# Redesigning a minibinder against a Streptomyces XdhC Rossmann domain

The binder covered the exposed edge of a β-strand, its flanking loops and a neighboring helix on an XdhC Rossmann domain-containing protein from Streptomyces. One binder strand paired with that edge, while a binder helix lay against the target's helix.

Target sequence: MDTRTAVCVLTHDAKSDIPLLSRALGLPLAYVGAMGSRRTHDQRLERLREVGVTEAQLARLHSPIGLDLGARTPEGTAVSITSEIIAHTNHGTGLPLTHISGPIHRTAPVLSLARS

Starting binder, 63 residues: MSEEEKLRFVDYPGLAPNIRVLVRGKGIPVALVIDLSKPPSAKEIRDYIKQRTIIKKRLEELQ

Predicted starting complex, target first:
């Protein structure tokens, strides 16, 4: 696994995902995400801190995984997750294009156009 | 960590070649691992979400 690897932890068992997430957050991966409710996310953060994951490492965790599309189906959830990975790896905002300005197909982002 | 949790990659028919599934023990799929040298498509992630029970069953059949 390397800087071009995405790891998506898609189990509903927050207790069993801690060793995998701790290991993944210690590696130079392109993307680390984990499925779960906001309650599962809060429990996950607490336990990751307990096993020594640093705040810098935790900042790399996309949890709950995915963009907020209001998805309630496997299809919508998959689009939500896929879109977040693409936006993150391409340095996109993940925002509706109507809410940003500038070229739609950027070669290399110099700055976030919607950051302020 | 390796002592408490046995993780291995398992390939399935129909997965894109840049995508692998991590399983714990003999049947519990826990993660999707994607080589981003090619962009992921929603199809494989959707199939994983819908098919976790089927993937677990196929792993048991490989026993």
């Amino acid at each position: 696994m390397d800087t071009r690897t995405a790891v998506c932890v898609l189990t509903h068992d927050a207790k069993s995902d801690i060793p995998l997430l701790s290991r993944a957050l210690g590696l130079p991966l392109a993307y680390v995400g984990a499925m779960g409710s906001r309650r599962t996310h809060d429990q996950r953060l607490e336990r990751l801190r307990e096993v020594g994951v640093t705040e810098a490492q935790l900042a790399r965790l996309h949890s709950p995984i995915g963009l907020d599309l209001g998805a309630r189906t496997p299809e919508g959830t998959a689009v939500s997750i896929t879109s977040e990975i693409i936006a993150h790896t391409n340095h996109g905002t993940g925002l509706p294009l109507t809410h940003i300005s500038g070229p739609i197909h950027r070669t290399a982002p110099v700055l976030s156009l919607a950051r302020s | 960590m390796s002592e408490e949790e046995k993780l291995r990659f398992v390939d399935y028919p129909g997965l894109a070649p840049n995508i692998r599934v991590l399983v714990r023990g003999k049947g519990i799929p826990v993660a999707l691992v994607i080589d981003l040298s090619k962009p992921p498509s929603a199809k494989e992630i959707r199939d994983y979400i819908k098919q976790r029970t089927i993937i677990k069953k196929r792993l048991e059949e490989l026993q």

All structures, and all verdicts on whether binding rose, fell or held steady, came from computation rather than experiment. Each round changed the best binder so far, called the parent.

## Round 1: p.Ala16Ser, p.Arg52Leu and p.Lys56Gln

In the binder's helix, Arg52 hydrogen-bonded to the backbone of target Leu10. Nearby Lys56 and the loop residue Ala16 had no steady contacts. The three changes were predicted to improve binding greatly, and this design became the parent.

The pose shifted. Leu52 packed on target Leu10, Ala78 and Ile81, while Gln56 lay against target Met35, Pro74 and Thr77 and hydrogen-bonded to the Pro74 backbone. Ser16 made no steady contact. Uncharged side chains probably suited this largely nonpolar patch, although no single change could be credited.

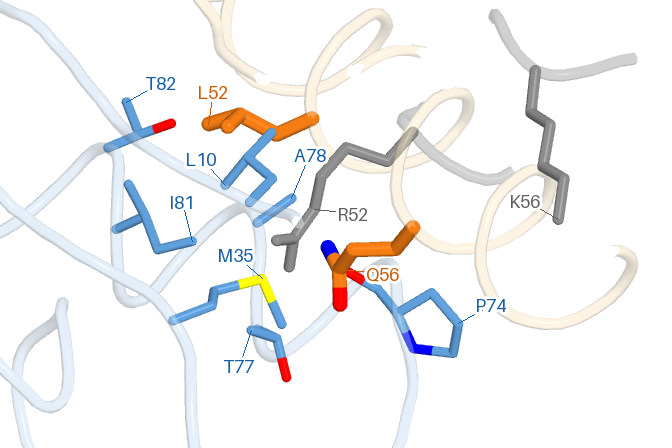
The p.Arg52Leu and p.Lys56Gln changes near target Leu10, Pro74 and Ile81, with the old binder overlaid on the new pose (old side chains gray, new orange, target blue). Each close-up shows one of several predicted models, with close polar atoms joined by dashes; the text goes by what most predictions agree on, which may be fewer bonds.

## Round 2: p.Lys57Arg

Binder Lys57, in the helix, packed on target Pro74 and formed a salt bridge with Glu75. Arginine was predicted to leave binding about the same, so the parent stayed. It kept both interactions, suggesting that either long, positive side chain could serve.

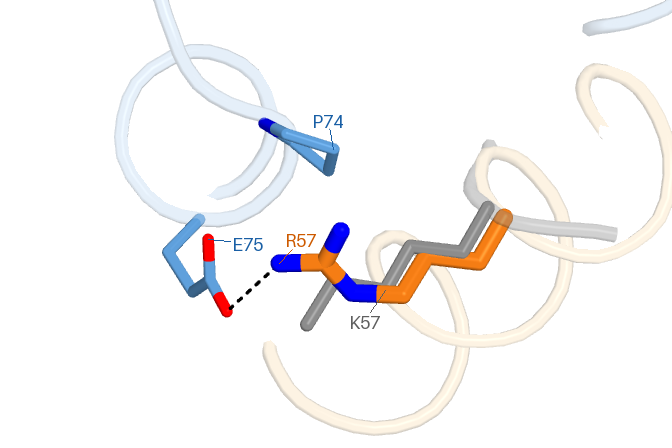
The p.Lys57Arg change beside target Pro74 and Glu75.

## Round 3: p.Leu32Lys, p.Val33Trp and p.Leu36Glu

Along the binder's pairing strand, Leu32 bonded backbone to backbone with target Cys8, and Val33 touched target Met1 and Val7. Just beyond, Leu36 paired with target Arg4 and packed on Ala6 and Ile85.

The set was predicted to impair binding severely and was dropped. No reliable pose emerged. Two charges and a bulky ring may have been too much for this nonpolar seam.

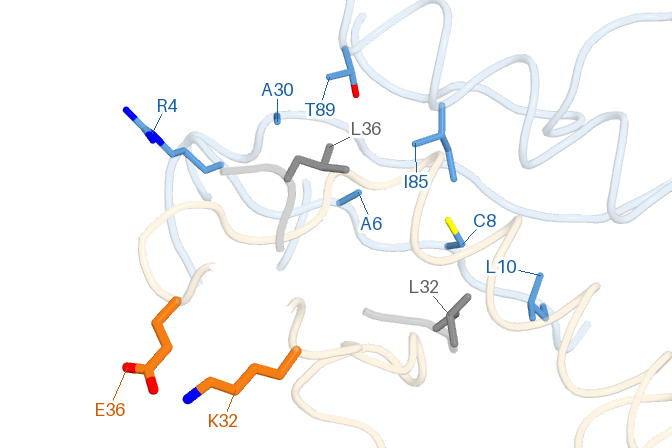
The p.Leu36Glu and p.Leu32Lys changes, overlaid on the parent's pose near target Arg4, Cys8 and Ile85.

## Round 4: p.Leu32Val

This time binder Leu32, the backbone partner of target Cys8, changed alone. Valine was predicted to impair binding and was not kept. The pairing survived, but binder Gln56 lost its hydrogen bond to target Pro74. Leucine's shape may have helped seat the binder's helix.

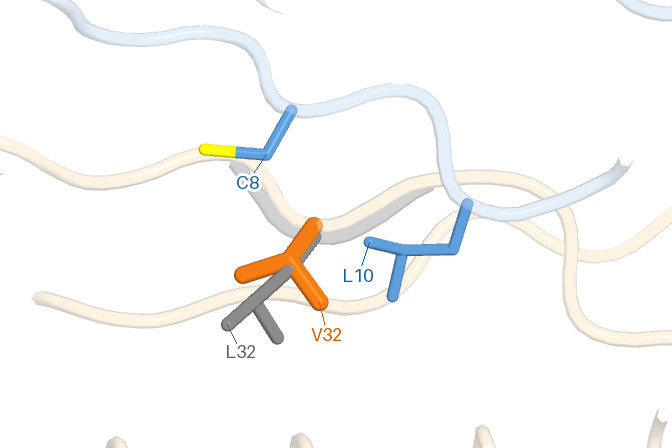
The p.Leu32Val change near target Cys8 and Leu10.

## Round 5: p.Gln63Met

The binder's last residue, Gln63, had no steady target contact. With methionine there, the prediction was impaired binding, so the parent stood. Met63 also found no partner. Contacts slipped at binder Val30, Ala31 and Gln56, with no evident link to the change.

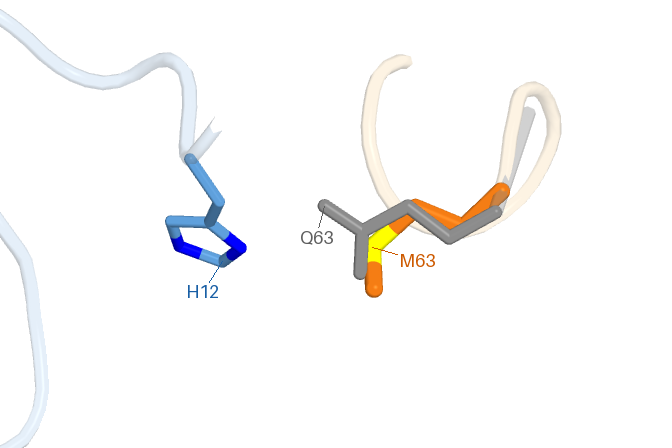
The p.Gln63Met change near target His12.

## Round 6: p.Asp35Arg

Binder Asp35, at the end of the pairing strand, only grazed target Arg4. Reversing its charge was predicted to improve binding, giving a new parent.

Arg35 formed a salt bridge with target Asp2 and packed on Arg4, despite their like charges. Binder Leu36 also gained packing and another hydrogen bond with Arg4. Arginine's reach and charge probably helped fasten this end of the strand.

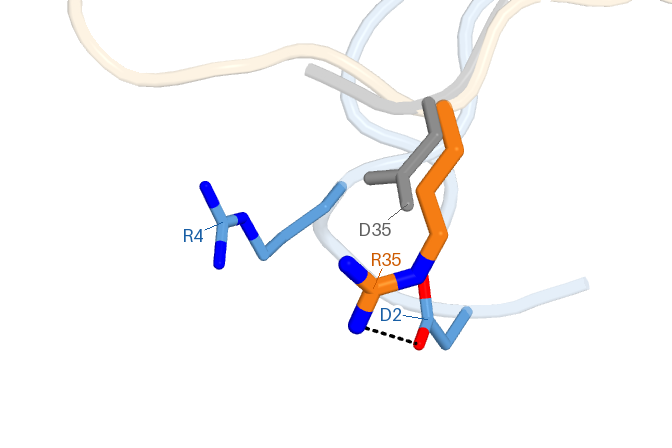
The p.Asp35Arg change beside target Asp2 and Arg4.

## Round 7: p.Ala31Trp

Binder Ala31 rested on target Val9 from the pairing strand. Tryptophan was predicted to impair binding sharply and was discarded. It touched target Met1, Val7, Val9 and Leu20, but binder Val30 lost its backbone bond to target Thr11. The ring probably pried that end of the pairing apart.

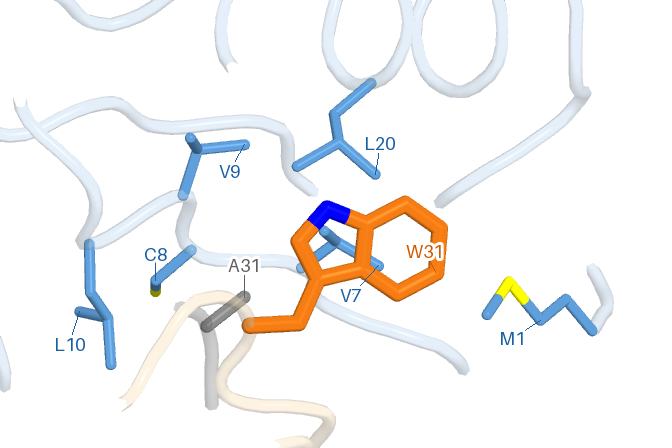
The p.Ala31Trp change among target Met1, Val7, Val9 and Leu20.

## Round 8: p.Thr53His

From the binder's helix, Thr53 packed on target Pro74 and Glu75. Histidine was predicted to impair binding greatly, and threonine stayed. His53 held no steady contact, and the bond between binder Val30 and target Thr11 disappeared. The space between the helices seemed to suit a compact residue.

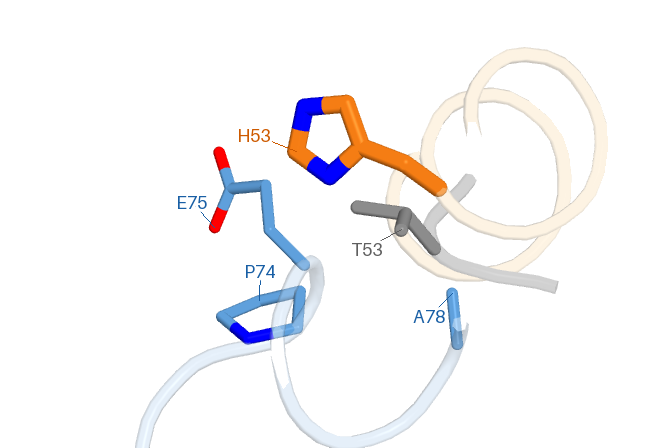
The p.Thr53His change near target Pro74, Glu75 and Ala78.

## Round 9: p.Met1Leu, p.Val33Leu and p.Leu36Ile

Binder Met1 had no steady partner, Val33 touched target Val7, and Leu36 held target Arg4 and Ala6. Together, the changes were predicted to impair binding badly and were set aside.

Leu1 stayed free, Leu33 added target Met1, and Ile36 traded Arg4 packing for target Ile85. Binder Val30 again lost its bond to target Thr11. Shape apparently mattered here as well as hydrophobicity.

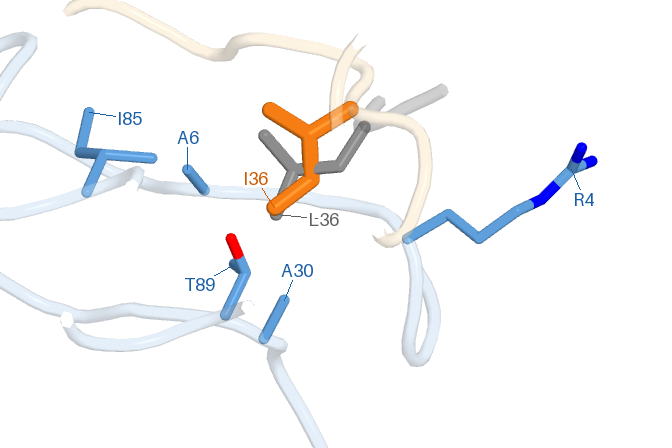
The p.Leu36Ile change near target Arg4, Ala6 and Ile85.

## Round 10: p.Ile34Leu, p.Leu36Gln and p.Glu60Phe

Binder Ile34 paired with the backbone of target Ala6, Leu36 lay on target Arg4 and Ala6, and Glu60, in the helix, brushed target Pro74. This combination was predicted to impair binding heavily and went no further.

Leu34 and Gln36 kept their strand pairing, but Gln36 no longer packed, and Phe60 found no partner. Losing nonpolar packing at position 36 may have contributed.

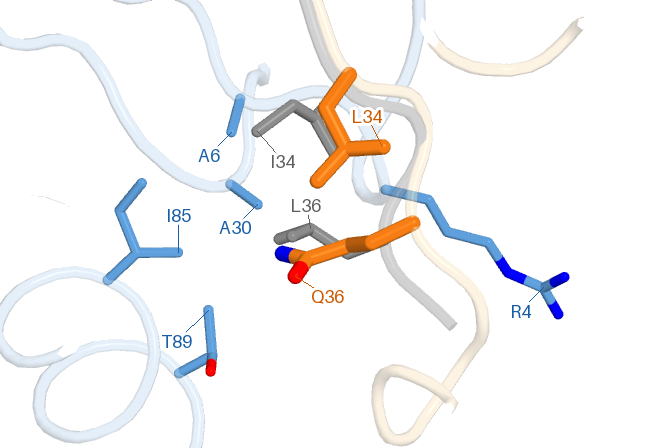
The p.Leu36Gln and p.Ile34Leu changes near target Arg4 and Ala6.

## Round 11: p.Ser16Gly

Binder Ser16 sat in a loop without steady target contacts. Glycine was predicted to preserve binding, and the parent was retained. Gly16 made no contact either, suggesting that the serine acquired in round 1 mattered little.

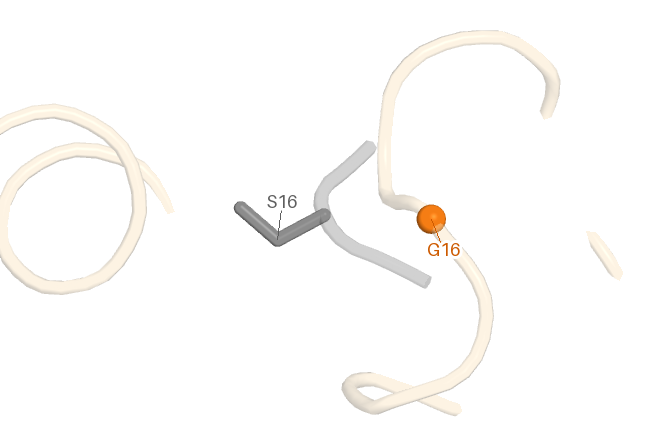
The p.Ser16Gly change, with no target residue close enough to draw.

## Round 12: p.Leu36Phe, p.Leu52Phe and p.Lys57Ala

Binder Leu36 held target Arg4 and Ala6, Leu52 covered target Leu10, Ala78 and Ile81, and Lys57 bridged to target Glu75. The trio was predicted to impair binding greatly and was rejected.

Phe52 spread onto target Met35, Pro74 and Thr77. However, Phe36 touched only target Ile85, losing its backbone bonds, and Ala57 lost the salt bridge. Broader packing probably could not offset those losses.

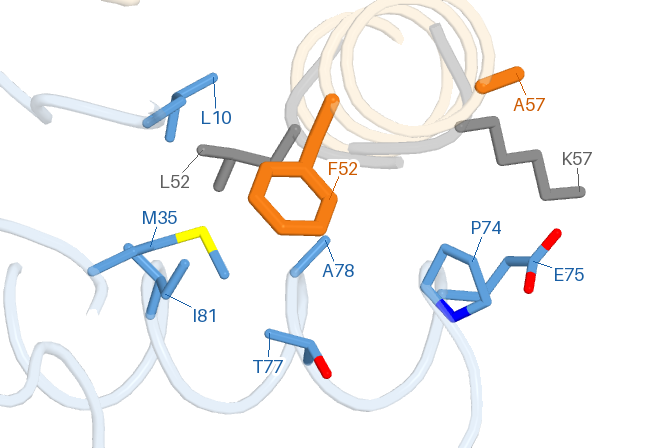
The p.Leu52Phe and p.Lys57Ala changes near target Leu10, Pro74, Glu75 and Ile81.

## Round 13: p.Leu32Met, p.Tyr48Gln and p.Lys57Met

Binder Leu32 paired with target Cys8, while Tyr48 packed on target Thr82 and Lys57 met target Pro74 and Glu75. The changes were predicted to impair binding, leaving the parent in place.

Met32 kept the pairing, Gln48 scarcely reached Thr82, and Met57 kept Pro74 without the salt bridge. Either loss along the helix could have contributed.

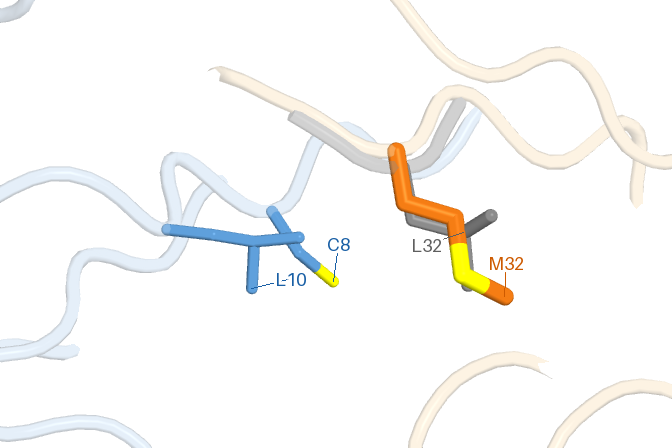
The p.Leu32Met change near target Cys8 and Leu10.

## Round 14: p.Leu36Glu, p.Lys38Glu and p.Ile49Lys

Binder Leu36 gripped target Arg4 and Ala6, Lys38 skimmed Arg4, and Ile49 packed on Val79 and Thr82 of the target's helix. Predicted to impair binding severely, this variant was abandoned. Its pose could not be placed with confidence. As in round 3, charges replacing nonpolar interface residues were a plausible cause.

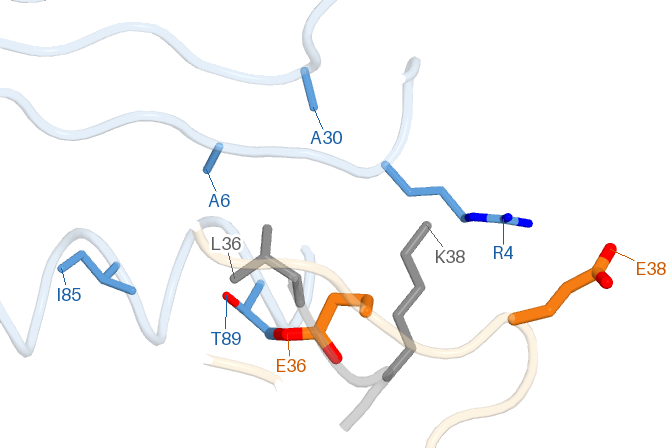
The p.Leu36Glu and p.Lys38Glu changes near target Arg4, Ala6 and Ile85.

## Round 15: p.Arg35Gln, p.Leu52Trp and p.Gln56Trp

Binder Arg35 bridged to target Asp2, Leu52 covered the patch around target Ile81, and Gln56 bonded to target Pro74. The replacements were predicted to impair binding sharply, and none was kept.

Gln35 swapped the salt bridge for hydrogen bonds to target Asp2 and Thr5. Trp52 gained no partners, while Trp56 kept only Pro74 packing. Two large rings may have crowded the helices.

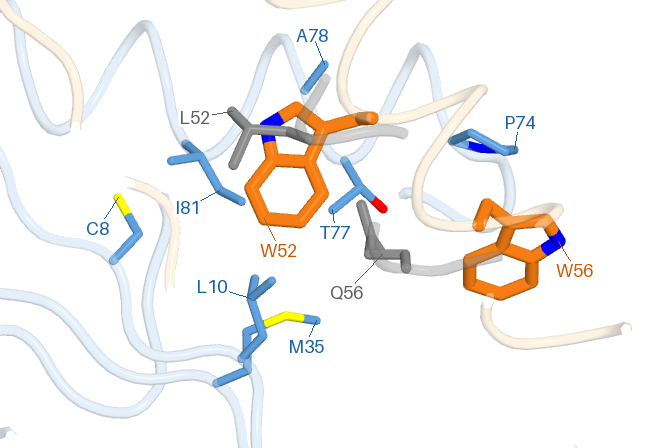
The p.Leu52Trp and p.Gln56Trp changes near target Leu10, Pro74 and Ile81.

## Round 16: p.Arg35Lys, p.Ile45Leu and p.Leu59Ile

Binder Arg35 engaged target Asp2 and Arg4. In the helix, Ile45 lightly touched target Thr82 and Ile86, and Leu59 packed on target Leu10 and Thr11. These swaps were predicted to impair binding greatly and were dropped.

Lys35 kept the salt bridge, Leu45 remained peripheral, and Ile59 lost Thr11. Binder Leu36 and Gln56 each lost a hydrogen bond, but the contacts did not fully explain so large a drop.

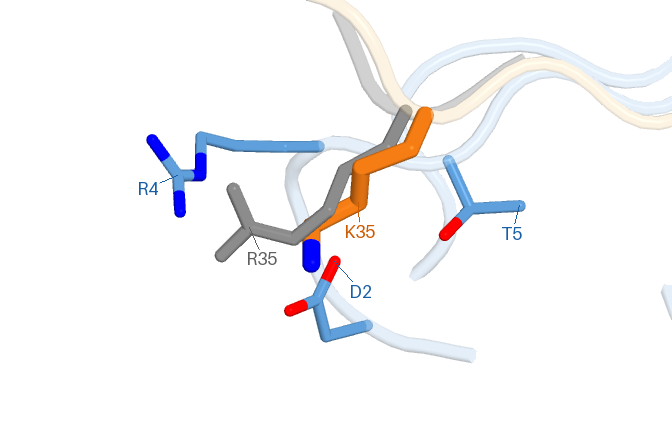
The p.Arg35Lys change near target Asp2, Arg4 and Thr5.

## Round 17: p.Glu60Arg

Binder Glu60 only just reached target Pro74. Arginine was predicted to make little difference to binding, so the parent remained. Arg60 packed on Pro74 but formed no salt bridge, suggesting a rim position that tolerated either charge.

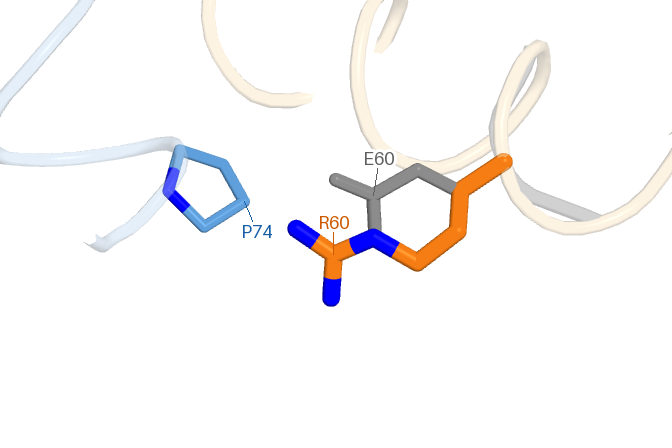
The p.Glu60Arg change beside target Pro74.

## Round 18: p.Thr53Lys, p.Lys57Arg and p.Glu60Asp

Binder Thr53 and Lys57 both contacted target Pro74 and Glu75, while Glu60 grazed Pro74. The set was predicted to impair binding heavily and was not adopted.

All three positions lost Pro74, although Lys53 still touched Glu75 and Arg57 kept the salt bridge. Since p.Lys57Arg alone had been tolerated and p.Thr53His had not, the longer residue at 53 was the likeliest cause.

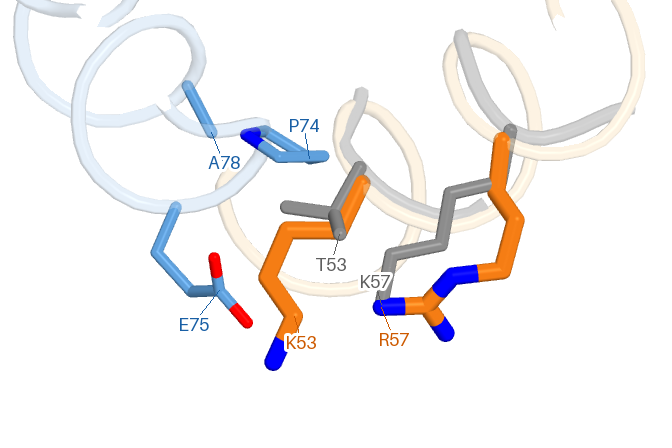
The p.Thr53Lys and p.Lys57Arg changes near target Pro74 and Glu75.

## Round 19: p.Leu32Phe, p.Ile34Val and p.Glu60Thr

Binder Leu32 and Ile34 paired with target Cys8 and Ala6, and Glu60 brushed target Pro74. The changes were predicted to impair binding, and the parent held.

Phe32 added packing on target Cys8 and Leu10, Val34 packed on Ala6, and Thr60 had no steady partner. However, binder Val30 lost its bond to target Thr11, and binder Arg24 its salt bridge to target Asp13. The ring may have displaced that end of the sheet.

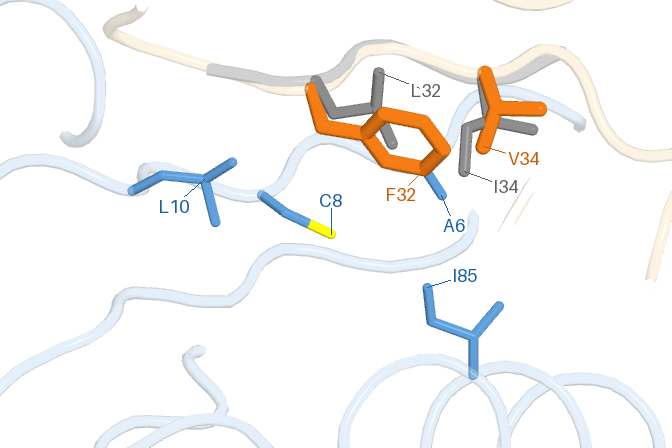
The p.Leu32Phe and p.Ile34Val changes near target Ala6, Cys8 and Leu10.

## The final design

The best design came from round 6 and carried p.Ala16Ser, p.Asp35Arg, p.Arg52Leu and p.Lys56Gln. It was predicted to bind far better than the starting binder, with a confidently modelled interface.

Final sequence: MSEEEKLRFVDYPGLSPNIRVLVRGKGIPVALVIRLSKPPSAKEIRDYIKQLTIIQKRLEELQ

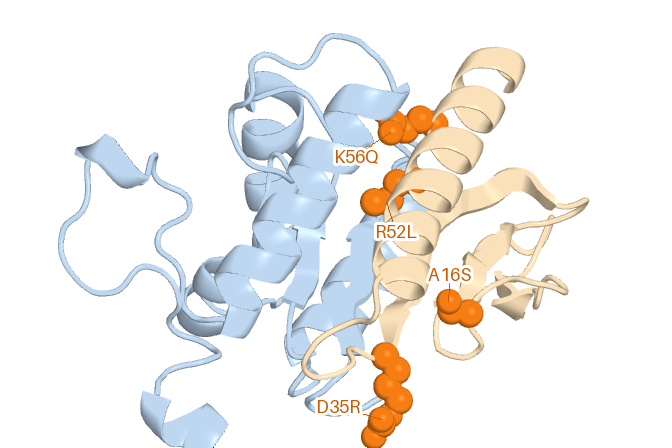
The final complex, with the target pale blue, the binder pale orange and side chains that differ from the start as orange spheres.

## What this target wants from a binder

The predictions favored unbroken backbone pairing of binder Val30, Leu32, Ile34 and Leu36 with the target's edge from Arg4 to Thr11. Along it, they preferred a small residue at binder position 31, leucine at 32 and arginine at 35, facing target Asp2. Leucine also seemed best at 36, though it was never changed alone. Binder Arg24 added polar contacts with target Asp13 and Ser16.

On the binder's helix, the favored design placed nonpolar Ile49, Leu52 and Leu59 against target Val79, Ile81 and Leu10, respectively. Compact Thr53 and hydrogen-bonding Gln56 met target Pro74, and either lysine or arginine at 57 served target Glu75. Binder positions 16 and 60 showed some tolerance.

The predictions argued against bulk at binder positions 31 and 53. Less certainly, since those changes came in groups, they disfavored charges at 32, 36 and 49 and large rings at 52 and 56. Extra packing did not pay in the variants that lost backbone pairing.